Notes on a nanobody against a bacterial Rrf2-family regulator

The target is a bacterial transcriptional regulator of the BadM/Rrf2 family, a group of DNA-binding proteins that control gene expression. The chain used here may be only one domain of it.

Target sequence: MRLTTRTNLAMRTLMFCAINEGRVVRKAEVAAACNASENHLAQVIHGLAQKGFLRTVRGRCGGLALGRPAEKIVVGDVFRTFESNLPFTECFSKKENKCPLTPSCRLKCALNDALAAFYGTLDKLSLRDMVQENTELEDLLKVA

The binder is a nanobody of 112 residues, numbered sequentially along the chain rather than by an antibody scheme.

Starting binder sequence: EVQLVESGGGLVQAGGSLRLSCVASGITLGDYANAWYRQPPGNERDWVATIDGGRTVYADSVKGRFTVSRDNAKNTLYLQMNSLEPEDTATYYCWDAGSDIWGQGTLVTVSS

Here is the predicted structure of the unmutated complex.
């Protein structure tokens, strides 16, 4: 569940930046809009920046901006950033897999196919797709 | 000292090619995303291309003409620019996501 929480905050942060594209937004604005602590947000921003999804802008007028156009940020790639560090089940862990059936396990094959379908769906979606034509979202996240 | 130094810019005629290099010192490229941006005269800095692991992503305006690559043994990021057009005229910057450091830029001028 914590990995899903980080991924959710990462997506909300990116969506905030996409709706306010054209200006640099402050961390405090994002934290307030997403109802998140600044510490939790800082960890998410770090991960997003390391992948080039976000860029930090230094200085007195500094903050956050998208690292590239929203159309070039693939949702599946954002999810992989925060979800790929832990195996889906014990069967996928190279270090911690103690299942004696792994070499021939039909369950592992089925879960691998399900995971591929999950990312197959998200890999077709951009950040632009998440915010496009959503007037209620724009009203909630737009900064004057 | 941590720095990125771009080179390889210059004047080239439309249809020509250039290869930009970005040499890192004080840090190791390859652990995080690296990117090229460009700033056309009188305009904002625009994203050009990103490399992260084995993945590359390109702006639509350069896709098929530009190739980003990284040589980790030389600690160097490259941008191969082919079929250059006058609208590619800009100062080109490299960026390292891990250190959040920019280079000083190298000017590319494409004449018609």
């Amino acid at each position: 569940m914590r990995l899903t929480t980080r991924t959710n905050l990462a997506m909300r942060t990116l969506m905030f930046c996409a709706i306010n594209e054209g200006r640099v937004v402050r961390k405090a604005e994002v934290a307030a809009a997403c109802n998140a602590s600044e510490n939790h947000l800082a960890q998410v921003i770090h991960g997003l920046a390391q992948k080039g999804f976000l860029r930090t802008v230094r200085g007195r007028c500094g903050g956050l901006a998208l690292g590239r156009p929203a159309e070039k940020i693939v949702v599946g790639d954002v999810f992989r950033t925060f979800e790929s560090n832990l195996p889906f089940t014990e069967c996928f862990s190279k270090k911690e897999n103690k299942c004696p059936l792994t070499p021939s396990c039909r369950l592992k094959c089925a879960l691998n196919d399900a995971l591929a379908a999950f990312y197959g769906t998200l890999d077709k979606l951009s950040l632009r797709d998440m915010v496009q034509e959503n007037t209620e979202l724009e009203d909630l996240l737009k900064v004057a | 000292e941590v720095q990125l130094v771009e080179s390889g810019g210059g004047l080239v005629q439309a249809g020509g090619s250039l290869r930009l290099s970005c040499v890192a010192s004080g840090i190791t490229l390859g652990d995080y995303a690296n990117a090229w941006y460009r700033q056309p005269p009188g305009n904002e800095r625009d994203w050009v291309a990103t490399i992260d692991g084995g993945r590359t992503v390109y702006a639509d305006s350069v896709k098929g003409r530009f190739t980003v690559s990284r040589d980790n043994a030389k600690n160097t990021l490259y941008l191969q620019m082919n079929s250059l057009e006058p609208e590619d005229t800009a100062t080109y910057y490299c960026w390292d996501a891990g250190s959040d450091i920019w280079g000083q830029g190298t000017l590319v001028t494409v004449s018609s």

The site on the target combines helix residues H46, A49, Q50, K51 and D77, strand residues L54, R55 and T56, and loop residues G52, R58, G67, R68, P69 and K72. It is rich in positive charge, with D77 as an acidic exception. All structures and effects described here were computed, each effect resting on how a structure prediction model scored the interface, and none was measured.

In the starting pose, the binder's CDR1 lay over the target's helix: Y32 packed on Q50, while A33 shared a backbone hydrogen bond with Q50 and packed on K51. In CDR2, binder D52 paired with target K51, and binder R55 paired with target D77 despite having target R80 nearby. In CDR3, W95 packed on G52, A97 packed on Q50, and D100 bonded to T56 and R58. Framework residues Y37, W47, D60 and W102 added contacts around the edge.

The first design combined the mutations A33S in CDR1 and D100N in CDR3. The predicted outcome for A33S with D100N was a large loss of affinity, so the starting binder remained the running best. Binder D100 had formed a salt bridge with target R58, and asparagine carries no charge to replace it, which may have contributed. The model settled on no reliable placement for either new residue, and the pair alone cannot divide the blame.

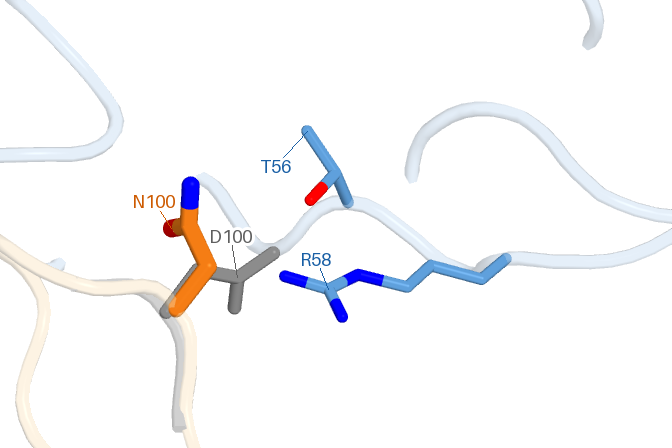
Close-up of D100N laid onto the earlier design's pose, with the old side chain gray, the new one orange, and target residues T56 and R58 blue. Throughout, dashed lines are the polar contacts of just the one model drawn; the text goes by what most predictions agree on, which may be fewer bonds.

The second design carried A97G, in CDR3. Bearing this mutation, the binder was predicted to bind the target more strongly, and it became the running best. Alanine had packed on target Q50, and glycine made only slight contact there. Binder D100 also lost its bond to T56 and its salt bridge with R58, while binder R55 now packed on R80. The listed contacts do not account for the gain; perhaps the smaller residue simply suited a close approach to the helix.

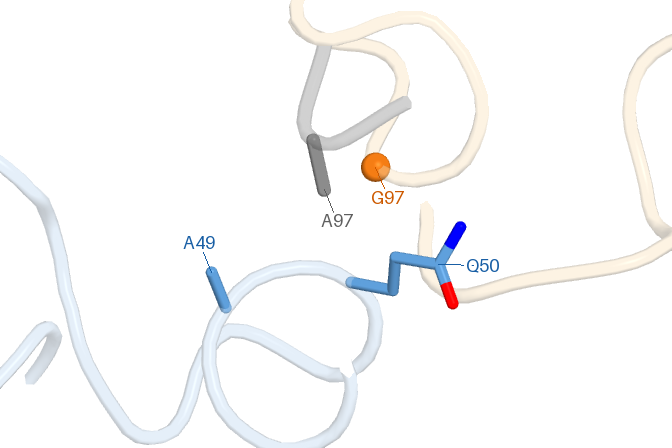
Close-up of A97G, with target residues A49 and Q50.

The third design placed G97S and G98A side by side in CDR3. With both applied, binding was presumably much reduced, and the A97G design stayed the running best. This happened even though S97 gained a hydrogen bond to the backbone of target Q50, where G97 had made little contact. A98 had no lasting contact with the target. One possible reason is that the added side chains cost more room than the new bond repaid, but the two mutations were not separated.

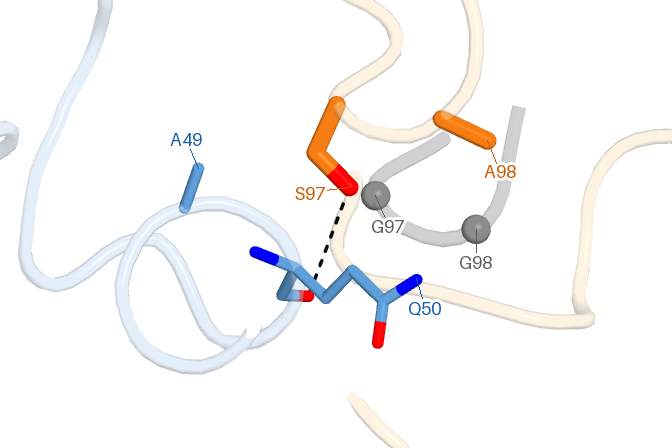
Close-up of G97S and G98A, with target residues A49 and Q50.

The fourth design tested Y58W, at the end of CDR2. This was probably a neutral change by the model's estimate, and it was not carried forward. Residue 58 reached target K72 through its own backbone, and that hydrogen bond was there with either side chain. This probably explains why exchanging one large aromatic for another mattered so little.

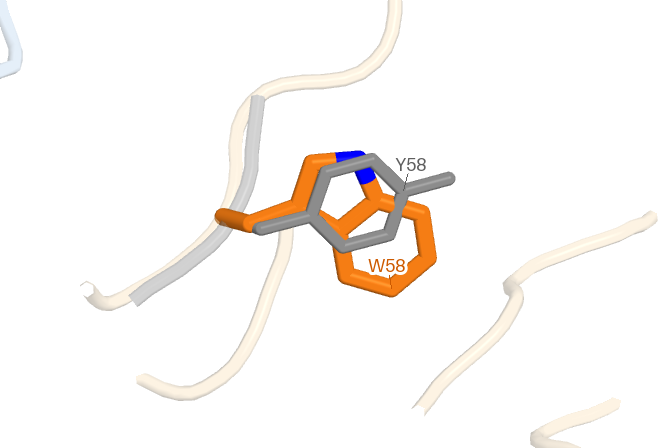
Close-up of Y58W, with no target residue close enough to be drawn.

The fifth design tested A33M, in CDR1. All told, the A33M variant was predicted to bind the target far more weakly, and the running best was unchanged. Alanine at this position sat against target K51 and shared a backbone hydrogen bond with Q50. Methionine is much longer, and the model found no dependable position for it, which suggests there was little spare room.

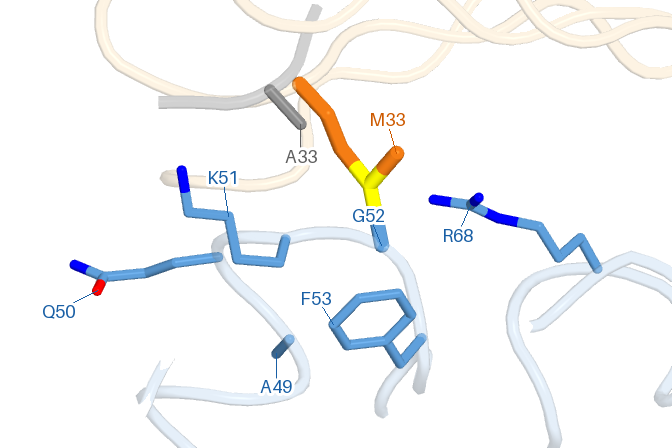
Close-up of A33M, with target residues A49, Q50, K51, G52, F53 and R68.

The sixth design tested A33S on its own. The predicted outcome was a loss of affinity, plain but not drastic, and the mutation was dropped. Serine still packed on target K51 and gained a hydrogen bond to that residue's backbone, but the backbone bond with Q50 was no longer seen. Since serine is only slightly larger than alanine, its polarity may be what suited this spot less well.

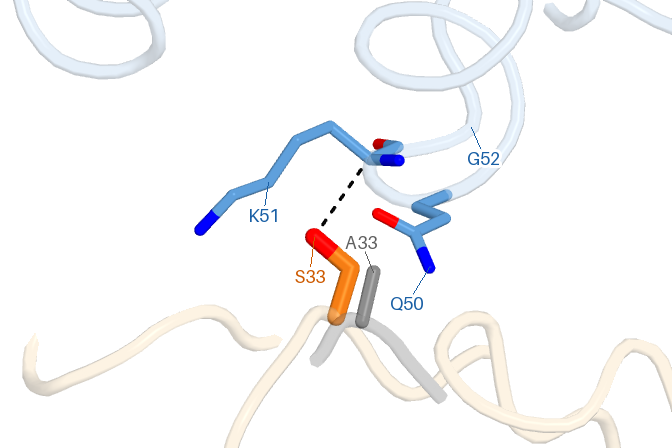
Close-up of A33S, with target residues Q50, K51 and G52.

The seventh design joined A33S with S99E, a CDR3 mutation. Bearing both, the binder was predicted to bind the target less strongly than the running best, which therefore stood. Here S33 kept the backbone bond with target Q50 and also bonded to the backbone of K51, yet the design still fell short. Loss of the Q50 bond therefore cannot be the whole case against serine. Position 99 had no lasting contact with the target before or after, so the negative charge found no visible partner.

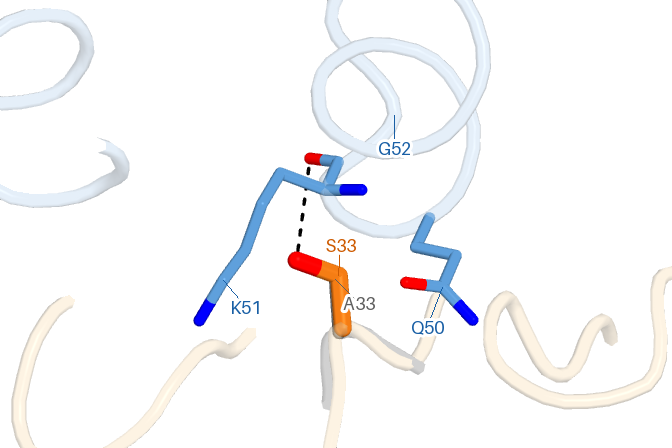
Close-up of A33S from the design that also carried S99E, with target residues Q50, K51 and G52.

The eighth design changed two CDR1 neighbors, Y32T and A33W. With these applied, binding was presumably reduced by a large margin, and the running best held. Y32 had packed on target Q50, a contact the smaller threonine is less able to make, while tryptophan put great bulk where alanine had been. Either could have done harm; neither new residue was placed with confidence.

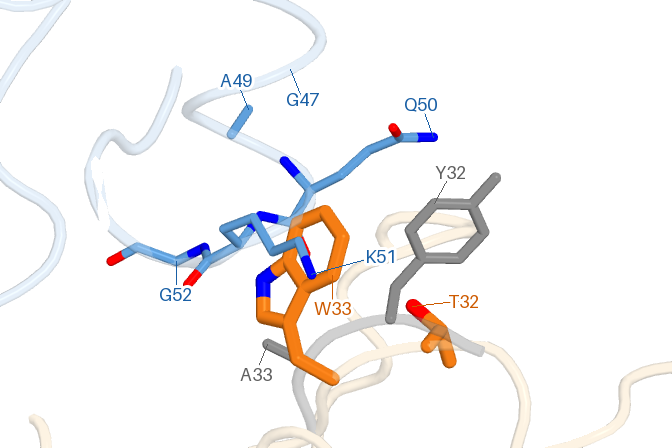
Close-up of A33W and Y32T laid onto the earlier design's pose, with target residues G47, A49, Q50, K51 and G52.

The ninth design returned to position 58 with Y58F. Once more the model suggested a probably neutral change, and the running best was kept. Phenylalanine lacks tyrosine's hydroxyl, but the hydrogen bond to target K72 came from the binder's backbone and survived. As with tryptophan, the side chain itself seemed to matter little.

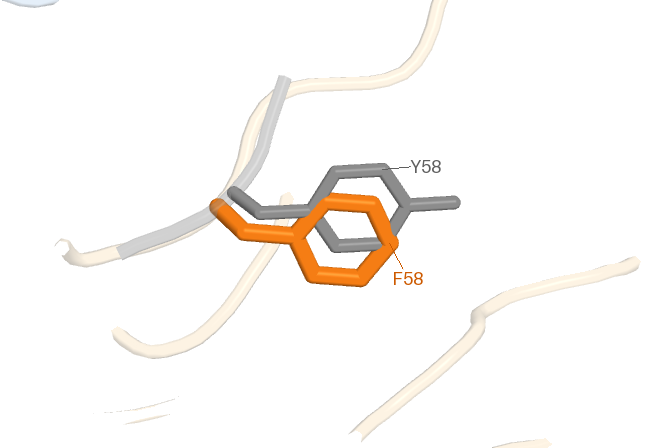
Close-up of Y58F, with no target residue close enough to be drawn.

The tenth design tested G97P, in CDR3. All told, the G97P variant was predicted to bind the target more weakly, so glycine was retained. Proline made only slight contact with target A49 and G52. Nearby, W95 shifted its packing from target G52 to R55, and D100 regained its salt bridge with R58, but these gains did not rescue the design. Proline is bulkier and more rigid than glycine, which may have been the difficulty.

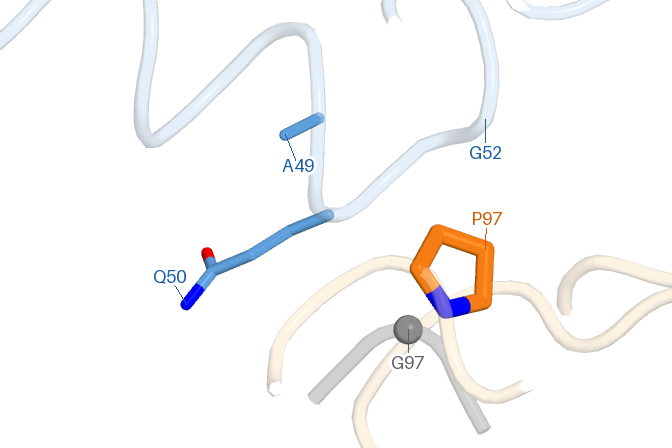
Close-up of G97P, with target residues A49, Q50 and G52.

The eleventh design paired two CDR2 mutations, T50I and R55Y. The predicted outcome was a large loss of affinity, and neither was carried forward. Binder R55 had formed a salt bridge with target D77, which uncharged tyrosine cannot replace; that is a likely part of the loss. T50 had made only slight contact with R68, but its share remains unknown.

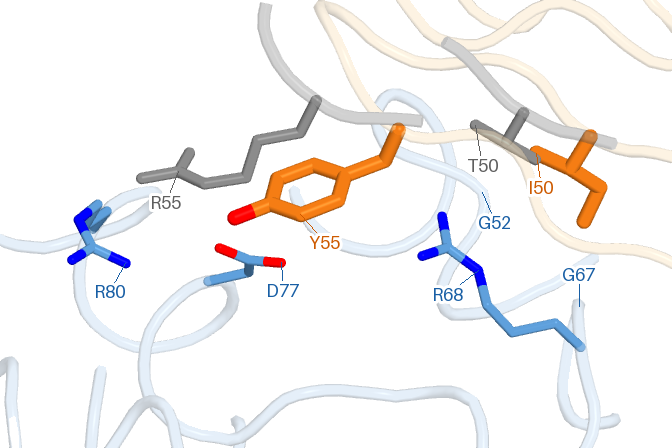
Close-up of R55Y and T50I, with target residues G52, G67, R68, D77 and R80.

The twelfth design combined A33E in CDR1 with R55D in CDR2. Bearing both, the binder was predicted to bind the target far less strongly, leaving the running best in place. R55D set a negative charge where a positive one had paired with target D77, so repulsion is a reasonable suspicion. A33E also put a larger, charged side chain in alanine's place, and the two effects cannot be told apart.

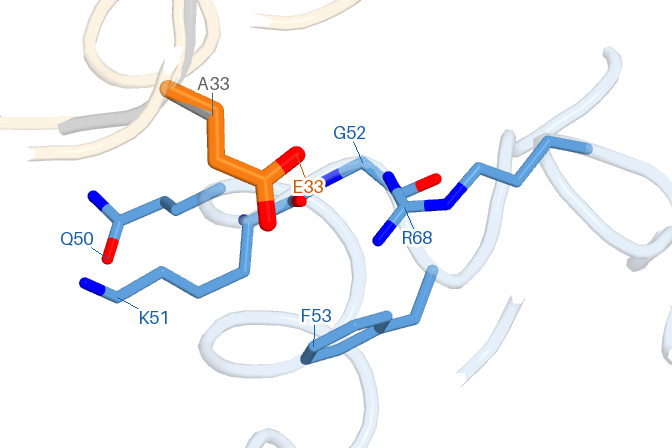
Close-up of A33E laid onto the earlier design's pose, with target residues Q50, K51, G52, F53 and R68.

The thirteenth design tested A33L alone. With A33L applied, binding was presumably reduced a great deal, and alanine stayed. Leucine is nonpolar, as alanine is, so polarity is not the objection here; its extra size is the likelier one. The model gave it no trustworthy placement against the target.

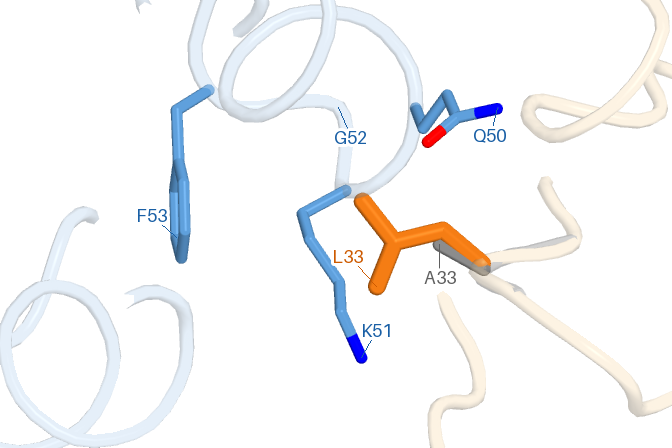
Close-up of A33L laid onto the earlier design's pose, with target residues Q50, K51, G52 and F53.

The fourteenth design joined Y32L in CDR1 with D52E in CDR2. Together they were probably a neutral change in the model's view, and the running best was not replaced. L32 still packed on target Q50, and E52 kept the salt bridge with K51. Each replacement preserved the main character of its contact, greasy in one case and acidic in the other, which fits the flat result.

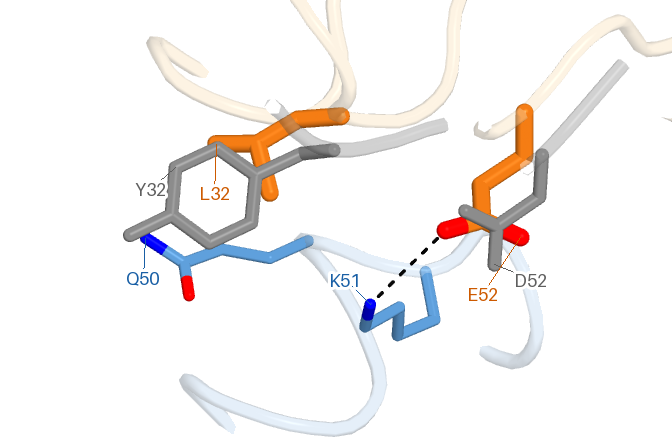
Close-up of D52E and Y32L, with target residues Q50 and K51.

The fifteenth design combined A33L with R55Q. All told, this variant was predicted to bind the target far more weakly, and it was set aside. Glutamine is neutral and could not keep the salt bridge with target D77. However, A33L alone had already brought a large predicted loss, so this design says little about R55Q itself.

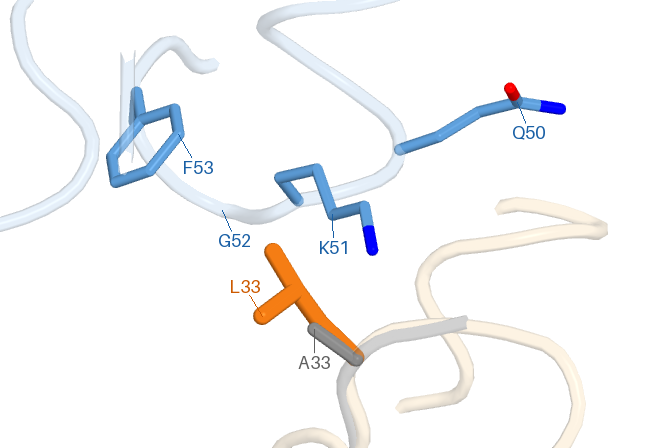
Close-up of A33L from the design that also carried R55Q, laid onto the earlier design's pose, with target residues Q50, K51, G52 and F53.

The sixteenth design carried G30S in CDR1 and G53E in CDR2. The predicted outcome was a gain of affinity, and both mutations entered the running best. Residue 53 had no lasting contact as glycine; as glutamate it formed a salt bridge with target K51, alongside the one from D52. That added charge pairing is a plausible source of the gain. S30 touched nothing lasting, but it was never tested apart from G53E.

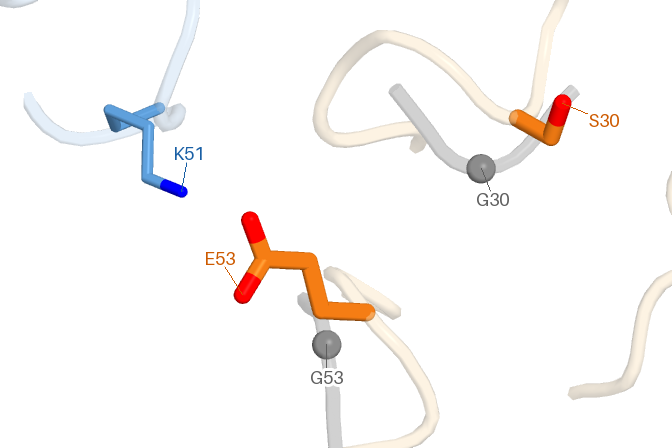
Close-up of G53E and G30S, with target residue K51.

That was the last design, and it finished as the overall best, carrying A97G, G30S and G53E. It was predicted to bind far more strongly than the starting binder, with moderate confidence in its interface.

Final binder sequence: EVQLVESGGGLVQAGGSLRLSCVASGITLSDYANAWYRQPPGNERDWVATIDEGRTVYADSVKGRFTVSRDNAKNTLYLQMNSLEPEDTATYYCWDGGSDIWGQGTLVTVSS

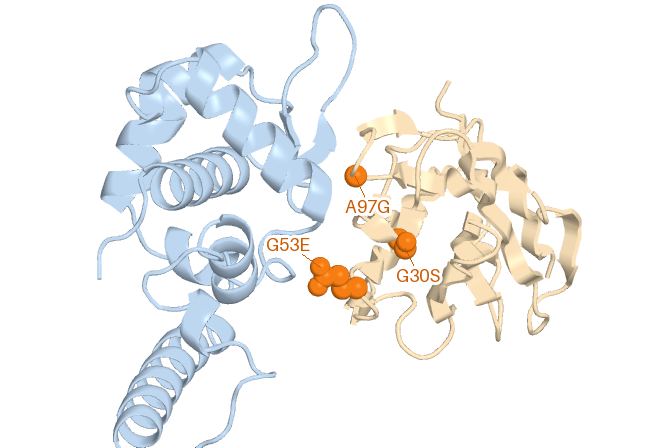
The whole final complex, with the target pale blue, the binder pale orange, and the side chains that differ from the start shown as orange spheres.

What, then, does this target want from a binder? The predictions favor acidic side chains facing target K51. Aspartate or glutamate at binder position 52 kept that salt bridge, and glutamate at 53 added another in the best design, though G30S came with it. Position 33, against target Q50 and K51, calls for alanine: serine was worse alone, methionine and leucine much worse alone, and tryptophan and glutamate appeared only in poor pairs. Small and nonpolar is the safest reading. Position 97 favors glycine, with alanine, serine and proline all in weaker designs, although serine was tested only beside G98A.

Position 32 seems to need a side chain that can pack on Q50, as tyrosine and leucine did. At position 55, a positive charge facing target D77 looks worth keeping, but every replacement came with a second mutation, so the case is suggestive only. The same doubt applies to keeping an acid at position 100, near T56 and R58. Position 58 tolerates any of the three large aromatics tried, since its bond to K72 comes from the backbone. The things to avoid are bulk at 33 and 97, and probably the loss of charge at 55. A new hydrogen bond is no guarantee either: serine gained one at both 33 and 97, and those designs were still predicted to be worse.